# Tuning a helical minibinder against Rpo11

The starting design was a 71-residue minibinder of three helices, modelled against Rpo11, a subunit of the DNA-directed RNA polymerase of Euryarchaeota. All structures and effects described here are computed predictions, and real binding may differ.

Target sequence: MNITVLELGEDKVRISLAGQGHTFMNALKTEILTDPTVDVANYVIEFQFSDPVLTVTTHNKADPVKPVLDACRRLSGQCEELLSSLEQSAKK

Starting design: SLEKLLRRIKKIENRLLKLYKKDYGSDRIIILALMAIILKDDLYMGKVSEKTAKKEVKDIEKDTDEIEANN

Folding the sequences together gives this model.
Amino acid sequence: MNITVLELGEDKVRISLAGQGHTFMNALKTEILTDPTVDVANYVIEFQFSDPVLTVTTHNKADPVKPVLDACRRLSGQCEELLSSLEQSAKK
Amino acid sequence: SLEKLLRRIKKIENRLLKLYKKDYGSDRIIILALMAIILKDDLYMGKVSEKTAKKEVKDIEKDTDEIEANN
């Protein structure tokens, strides 16, 4: 997995997320947009095997990276909860 | 074991988020934090093997250790 910060400003961040596809990038975009400080959240995969590029901008110079990190953590937490439920259901 | 590996990743995620709060704007810390969080998600979803994830965690830990040592 390879991640590159392409741009970082007061209210904008652009990140390349090598190895991710539309399923994860859509989920991440949706989670990012729940943060009220976020103005724009979108990703582009220019060609079939191109790395996704995520763009996030914020209102009022809010930290553009924090919504991305928080969204990733929320997605990861949802998967952790699901896995824990499945493991408990499998126990006898 | 998968559970032990997930706890190891969570620990490194927390270390990186703590570093991020201290040094806002560091590309290296941002990259490592995202790598750790996404790796945990990939492992939960079965997108990456435990063997591959262990190698990636070792690399992230090494880089995090270097950042902490230089601060």

The binder's second helix supplied most of the interface. Near its beginning, D27, I30 and I31 lay against a target strand carrying I3 and V5. In its middle, L34, I37 and I38 met a largely hydrophobic surface that included the target's I15, F24, L69 and C72. Toward its end, D41 and Y44 rested on a long target helix, and D42 hydrogen-bonded to Q20 in a target loop.

The binder's first helix ran along that same target helix, with E13 forming a salt bridge to target R73 and L17 and Y20 covering target L69. Each step below was made on the best design so far, called the template, and compared with it.

## Step 1: L6A+I38Y

L6A+I38Y was predicted to bind far more weakly than the starting design. L6, in the binder's first helix, had no consistent partner, while I38, in the second, nestled against target M1 and F24. The variant could not be placed reliably on the target. A bulky tyrosine with a polar tip may have crowded that hydrophobic spot, although losing the leucine could also have affected the binder's fold. Neither mutation was kept.

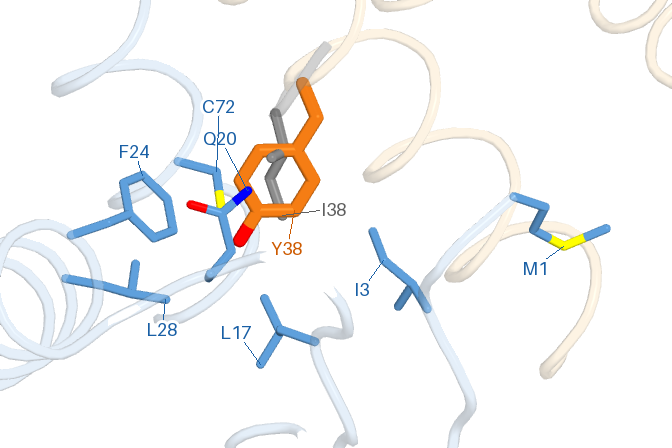
The I38Y site, with the old side chain in gray, the new one in orange and target residues, including M1, F24 and C72, in blue. Throughout, dashed lines are the polar contacts of just the one model drawn; the text counts only contacts that most of the models share.

## Step 2: M35V

M35V left predicted affinity about the same. The methionine, in the second helix, had reached both M1 and I3 of the target, and the shorter valine touched only I3. The reach to M1 from this position therefore seemed to count for little, and the template stayed as it was.

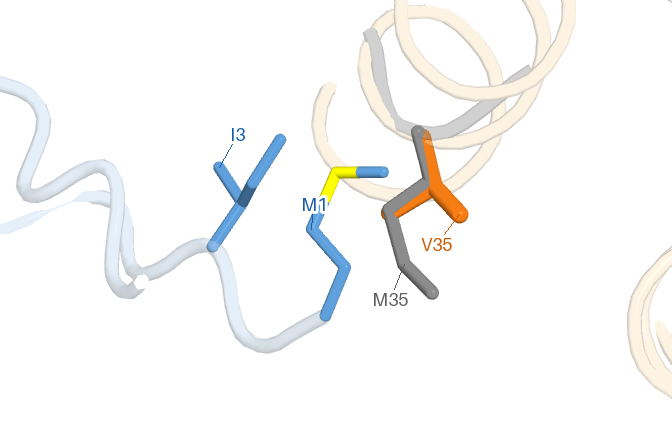
M35V beside target residues M1 and I3.

## Step 3: Y20I

With Y20I, predicted affinity decreased. Late in the first helix, the tyrosine had laid its ring against target V65 and L69 and made a hydrogen bond to target D63. Isoleucine has neither the broad ring nor the hydroxyl, which may explain the loss, though the variant gave no dependable pose to inspect. The tyrosine stayed.

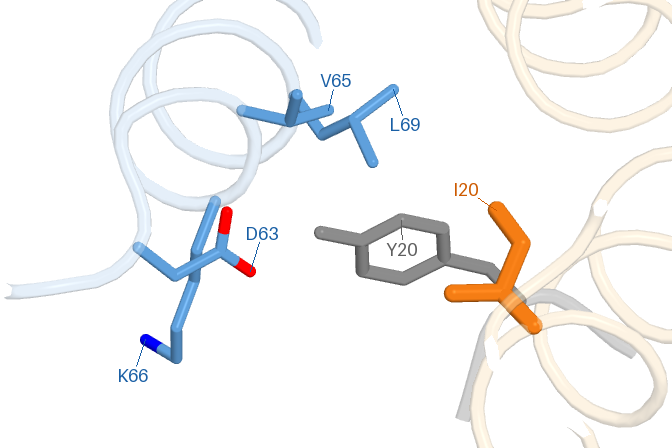
Y20I with target residues D63, V65, K66 and L69.

## Step 4: D42Y

D42Y was predicted to diminish binding sharply and was set aside. The aspartate near the end of the second helix had hydrogen-bonded to target Q20, and with tyrosine there the binder's placement became uncertain. A short polar side chain probably suited the space beside this loop better than a large aromatic one.

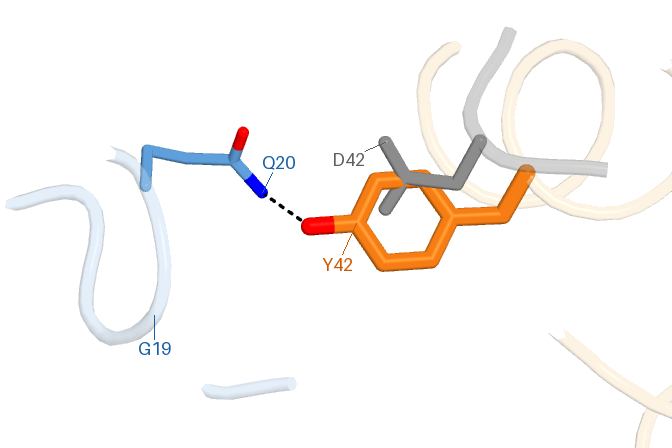
D42Y next to target residues G19 and Q20.

## Step 5: E3R+D27K

E3R+D27K scored above the starting design and became the new template. Early in the first helix, E3 had made no lasting contact, whereas arginine formed a salt bridge with target E87. At the start of the second helix, D27 had touched target V5, and the longer lysine reached L8 as well. Binder I30 also gained contact with target L8, while M35 lost target M1.

Both mutations made chemical sense: arginine offered an opposite charge to an acidic residue, and lysine offered a hydrocarbon stem to a nonpolar patch. Because they came together, neither could claim the gain alone.

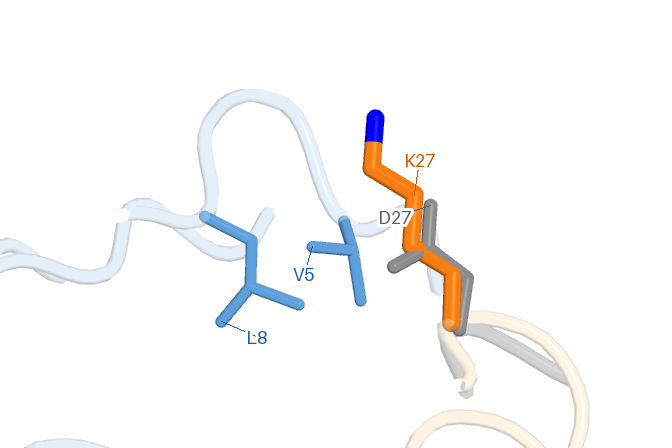
D27K alongside target residues V5 and L8.

## Step 6: I31W

Predicted affinity decreased steeply with I31W. The isoleucine had sat against I3 and V5 on the target strand, and the tryptophan variant had no trustworthy bound arrangement. The second helix probably passed too close to the strand to leave room for an indole ring. The mutation was dropped.

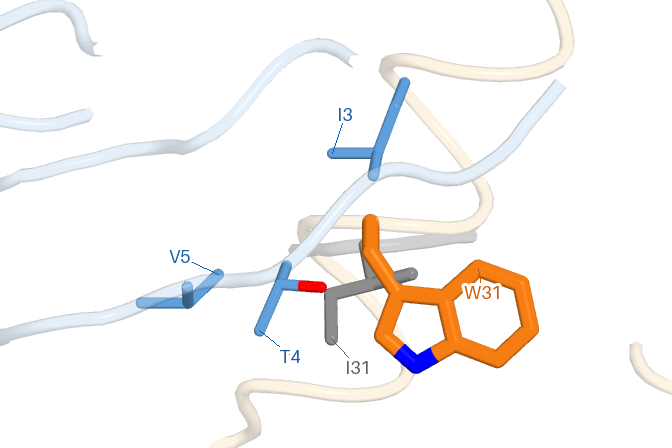
I31W with target residues I3, T4 and V5.

## Step 7: D41I

D41I was predicted to bind much more tightly than the template. The aspartate, in the second helix, had engaged only target S76, with hydrogen bonds to its side chain and backbone. Isoleucine gave up those bonds but stayed against S76 and added the target's F24, C72 and L75.

The likely reason for the gain was that this position faced a hydrophobic patch, where a charged group is costly to bury and a branched hydrocarbon fits well. D41I joined E3R and D27K in the template.

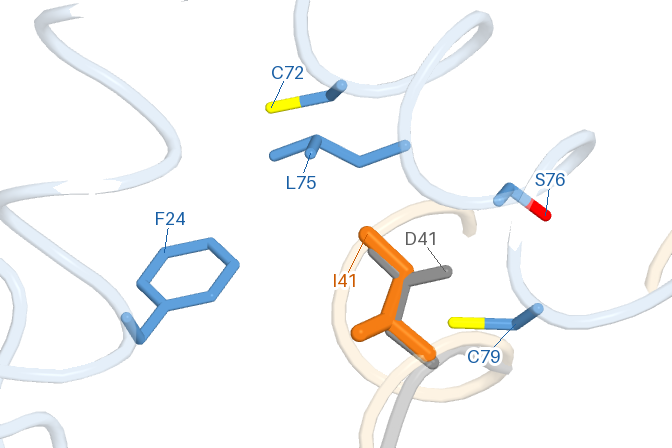
D41I among target residues F24, C72, L75, S76 and C79.

## Step 8: I30V

I30V scored below the template and was not kept. From the second helix, isoleucine had spanned target V5, L8 and V65. Valine, one carbon smaller, held on to V5 and V65 but no longer reached L8, suggesting that this patch needed the longer side chain to fill it.

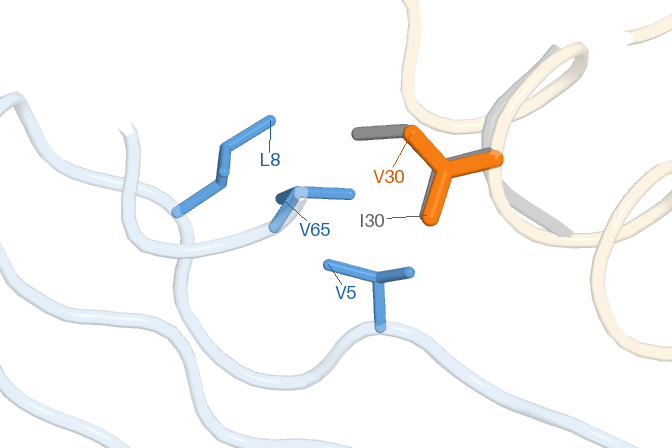
I30V with target residues V5, L8 and V65.

## Step 9: R3K

R3K made little difference to predicted binding. The arginine's salt bridge to target E87 disappeared, and lysine found no stable contact in its place. That bridge thus appeared to be dispensable, at least while the position stayed positively charged. The template kept its arginine.

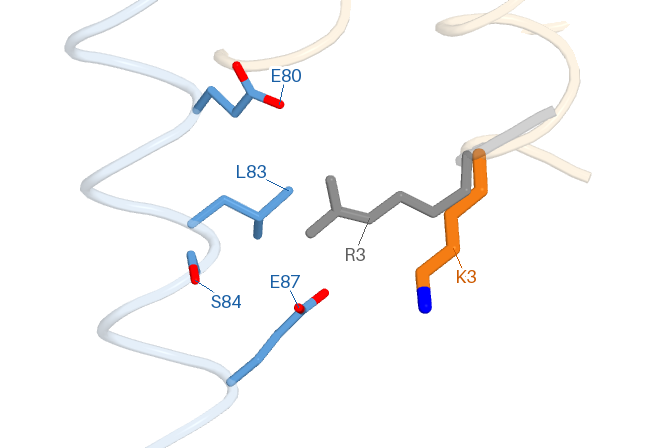
R3K near target residues E80, L83, S84 and E87.

## Step 10: R3K+M35L

R3K+M35L scored about level with the template. This time the lysine did pair with target E87, as arginine had. Leucine at binder position 35 retained target I3 and added M1, while binder L39 lost its own contact with M1. One hydrophobic contact may simply have replaced another, and neither mutation was carried forward.

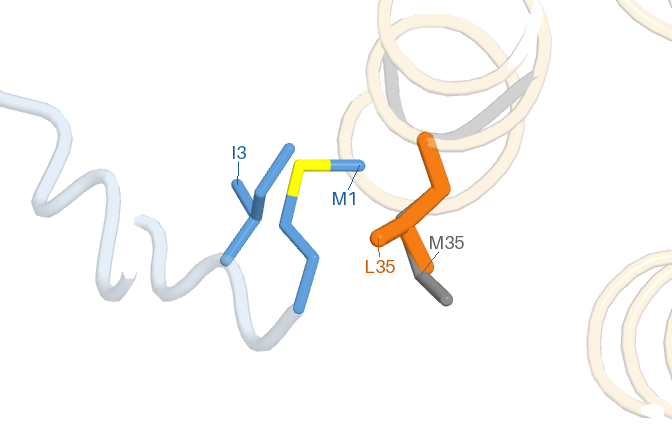
M35L beside target residues M1 and I3.

## Step 11: Y24V

After Y24V, predicted affinity was essentially unchanged, and the template was retained. In the loop between the first two helices, the template's tyrosine only grazed target L8 and D63, and valine just brushed D63. The large ring seemed to contribute little at this edge of the interface.

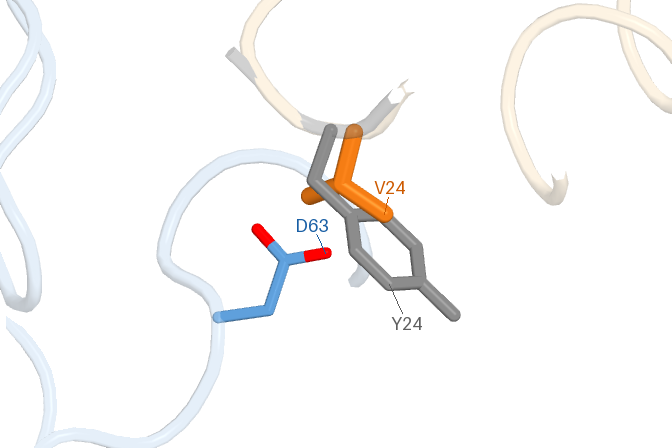
Y24V near target residue D63.

## Step 12: M35L+K47E

M35L+K47E was predicted to bind about as tightly as the template, which stayed in place. Leucine again added target M1 to the contact with I3, and binder L39 again lost M1. In the loop after the second helix, K47 had only skimmed target Q20, and glutamate had no regular partner, so the charge reversal apparently had little to disturb. Binder K40 gained a hydrogen bond to target S76 without any net benefit.

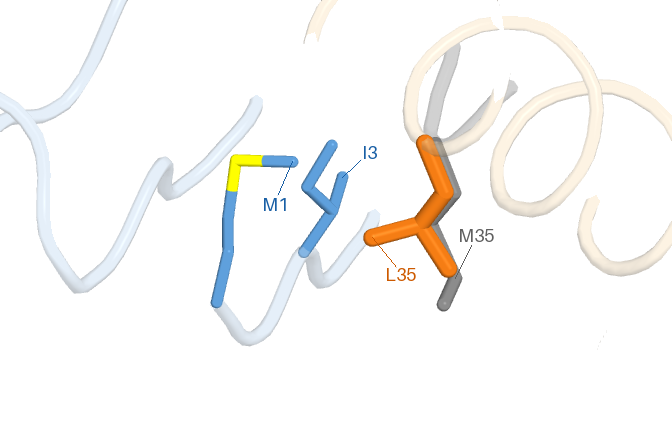
The M35L site with M1 and I3 of the target.

## Step 13: R3Q+K27M

R3Q+K27M scored far below the template and was discarded. R3 had paired with target E87, and K27 had lain across target V5 and L8. With both replaced by neutral residues, no convincing complex emerged. Methionine can make nonpolar contacts much as a lysine stem does, so positive charge may have mattered at one or both sites, but their effects could not be separated.

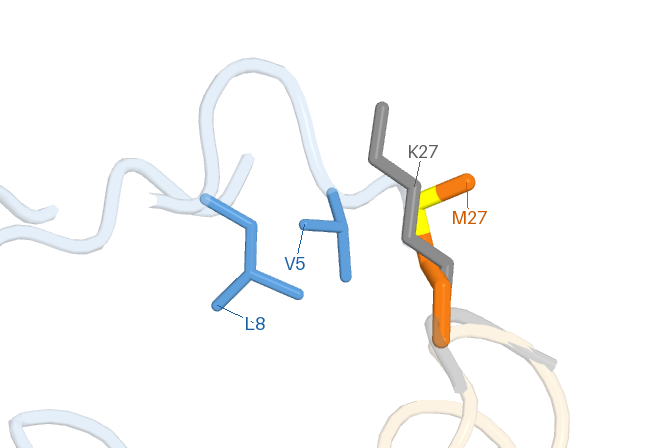
K27M with target residues V5 and L8, shown with the variant overlaid on the template's pose.

## Step 14: K40Q+I41M

K40Q+I41M was predicted to diminish binding. In the second helix, glutamine turned the lysine's faint contact with target S76 into a hydrogen bond. Methionine kept the isoleucine's partners, target F24, C72, L75 and S76, and added C79. Binder L17 and Y20 also gained contacts with target L69 and D63, respectively.

There were losses nearby, however: I38 parted from target C72, L39 from target M1, and D42 lost its hydrogen bond to target Q20. Those losses, or the cost of holding a flexible methionine still, may have outweighed the gains. Both mutations were left behind.

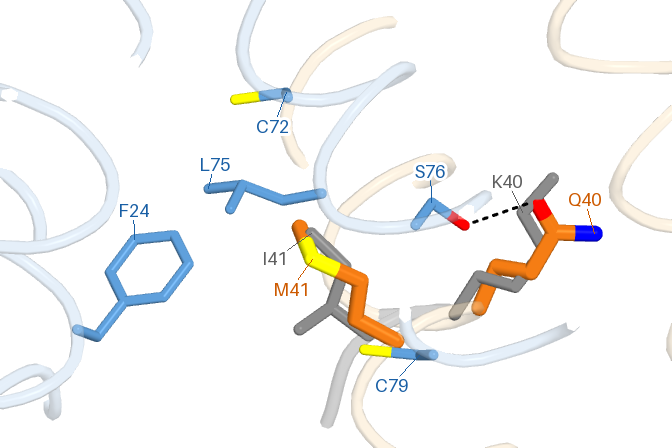
I41M and K40Q with target residues F24, C72, L75, S76 and C79.

## Step 15: K27I+M35Y

K27I+M35Y was predicted to bind more weakly and was not adopted. Isoleucine at position 27 kept target V5 but missed L8, and tyrosine at position 35 touched target M1 instead of I3. Binder I30 lost target V5 and L8, and L39 lost target M1, although L17 gained target L69. Together, the mutations seemed to loosen the second helix's hold on the target strand.

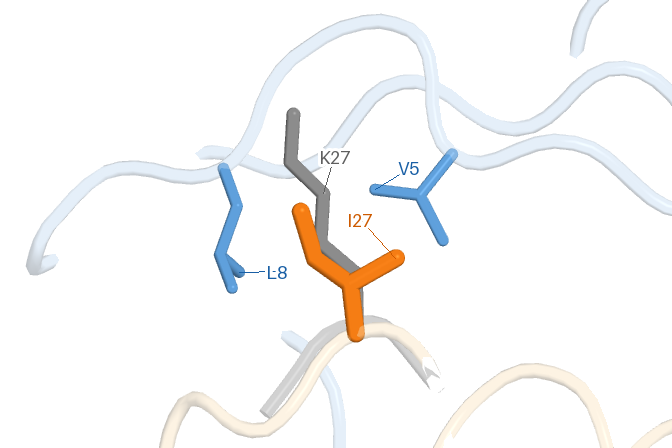
K27I alongside target residues V5 and L8.

## Step 16: Y24P+I31A

With Y24P+I31A, predicted affinity increased, and both mutations entered the template. Proline in the loop made only glancing contact with target L8, where tyrosine had grazed L8 and D63. Alanine kept target I3 but gave up V5. Elsewhere, binder L17 gained target L69, and E56 in the third helix formed a hydrogen bond to the backbone of target M1.

The contacts at the mutated sites did not explain the improvement. Proline may have stiffened the loop, or alanine may have let the helix settle more comfortably against the strand.

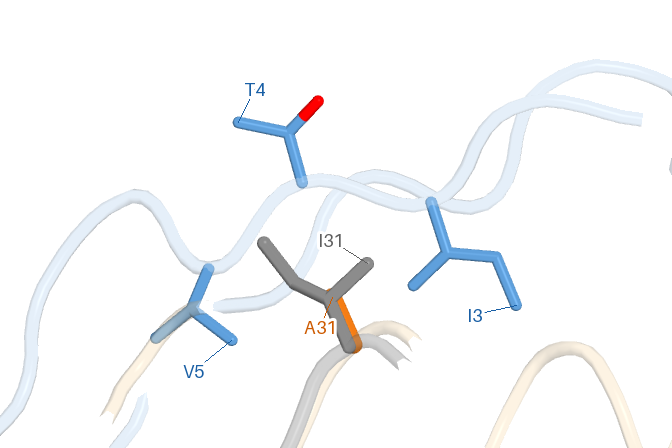
I31A with target residues I3, T4 and V5.

## The final design: E3R+Y24P+D27K+I31A+D41I

The design from step 16 was the best of the series and was predicted to bind far more tightly than the start.

Final design: SLRKLLRRIKKIENRLLKLYKKDPGSKRIIALALMAIILKIDLYMGKVSEKTAKKEVKDIEKDTDEIEANN

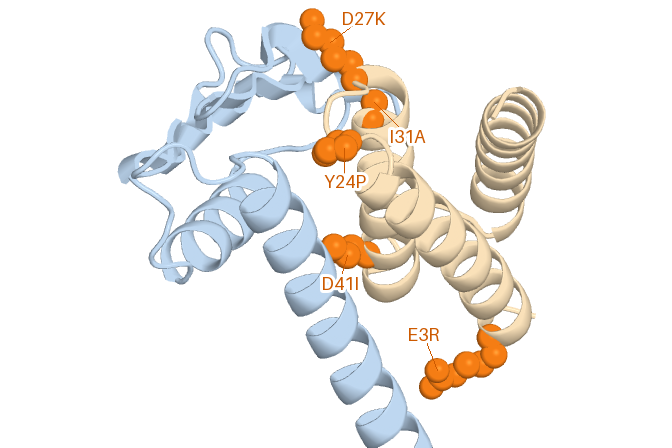
The whole final complex, with the target in pale blue, the binder in pale orange and the side chains that differ from the start as orange spheres.

## What Rpo11 wants from a binder

The predictions favored a hydrophobic face on the binder's second helix, with side chains of well-matched size. The clearest case was position 41, where isoleucine against target F24 and L75 far outscored a hydrogen-bonding aspartate. Position 30 favored isoleucine over valine for spanning target V5, L8 and V65. Binder L17, L34, I37 and Y44 completed the nonpolar surface, and E13 paired with target R73, though none of these was varied.

Around that core, the predictions favored tyrosine at binder position 20, beside target D63, V65 and L69, and aspartate at 42, facing target Q20. Positive residues at 3 and 27 were favored as a pair, with arginine or lysine near target E87 and lysine across target V5 and L8. Alanine at 31 did well together with proline at 24, while position 35 accepted methionine, valine or leucine.

The main thing to avoid was added aromatic bulk along the second helix. Tryptophan at 31 and tyrosine at 42 each sharply lowered predicted affinity, and tyrosines at 38 and 35 appeared in double mutants that scored below their templates.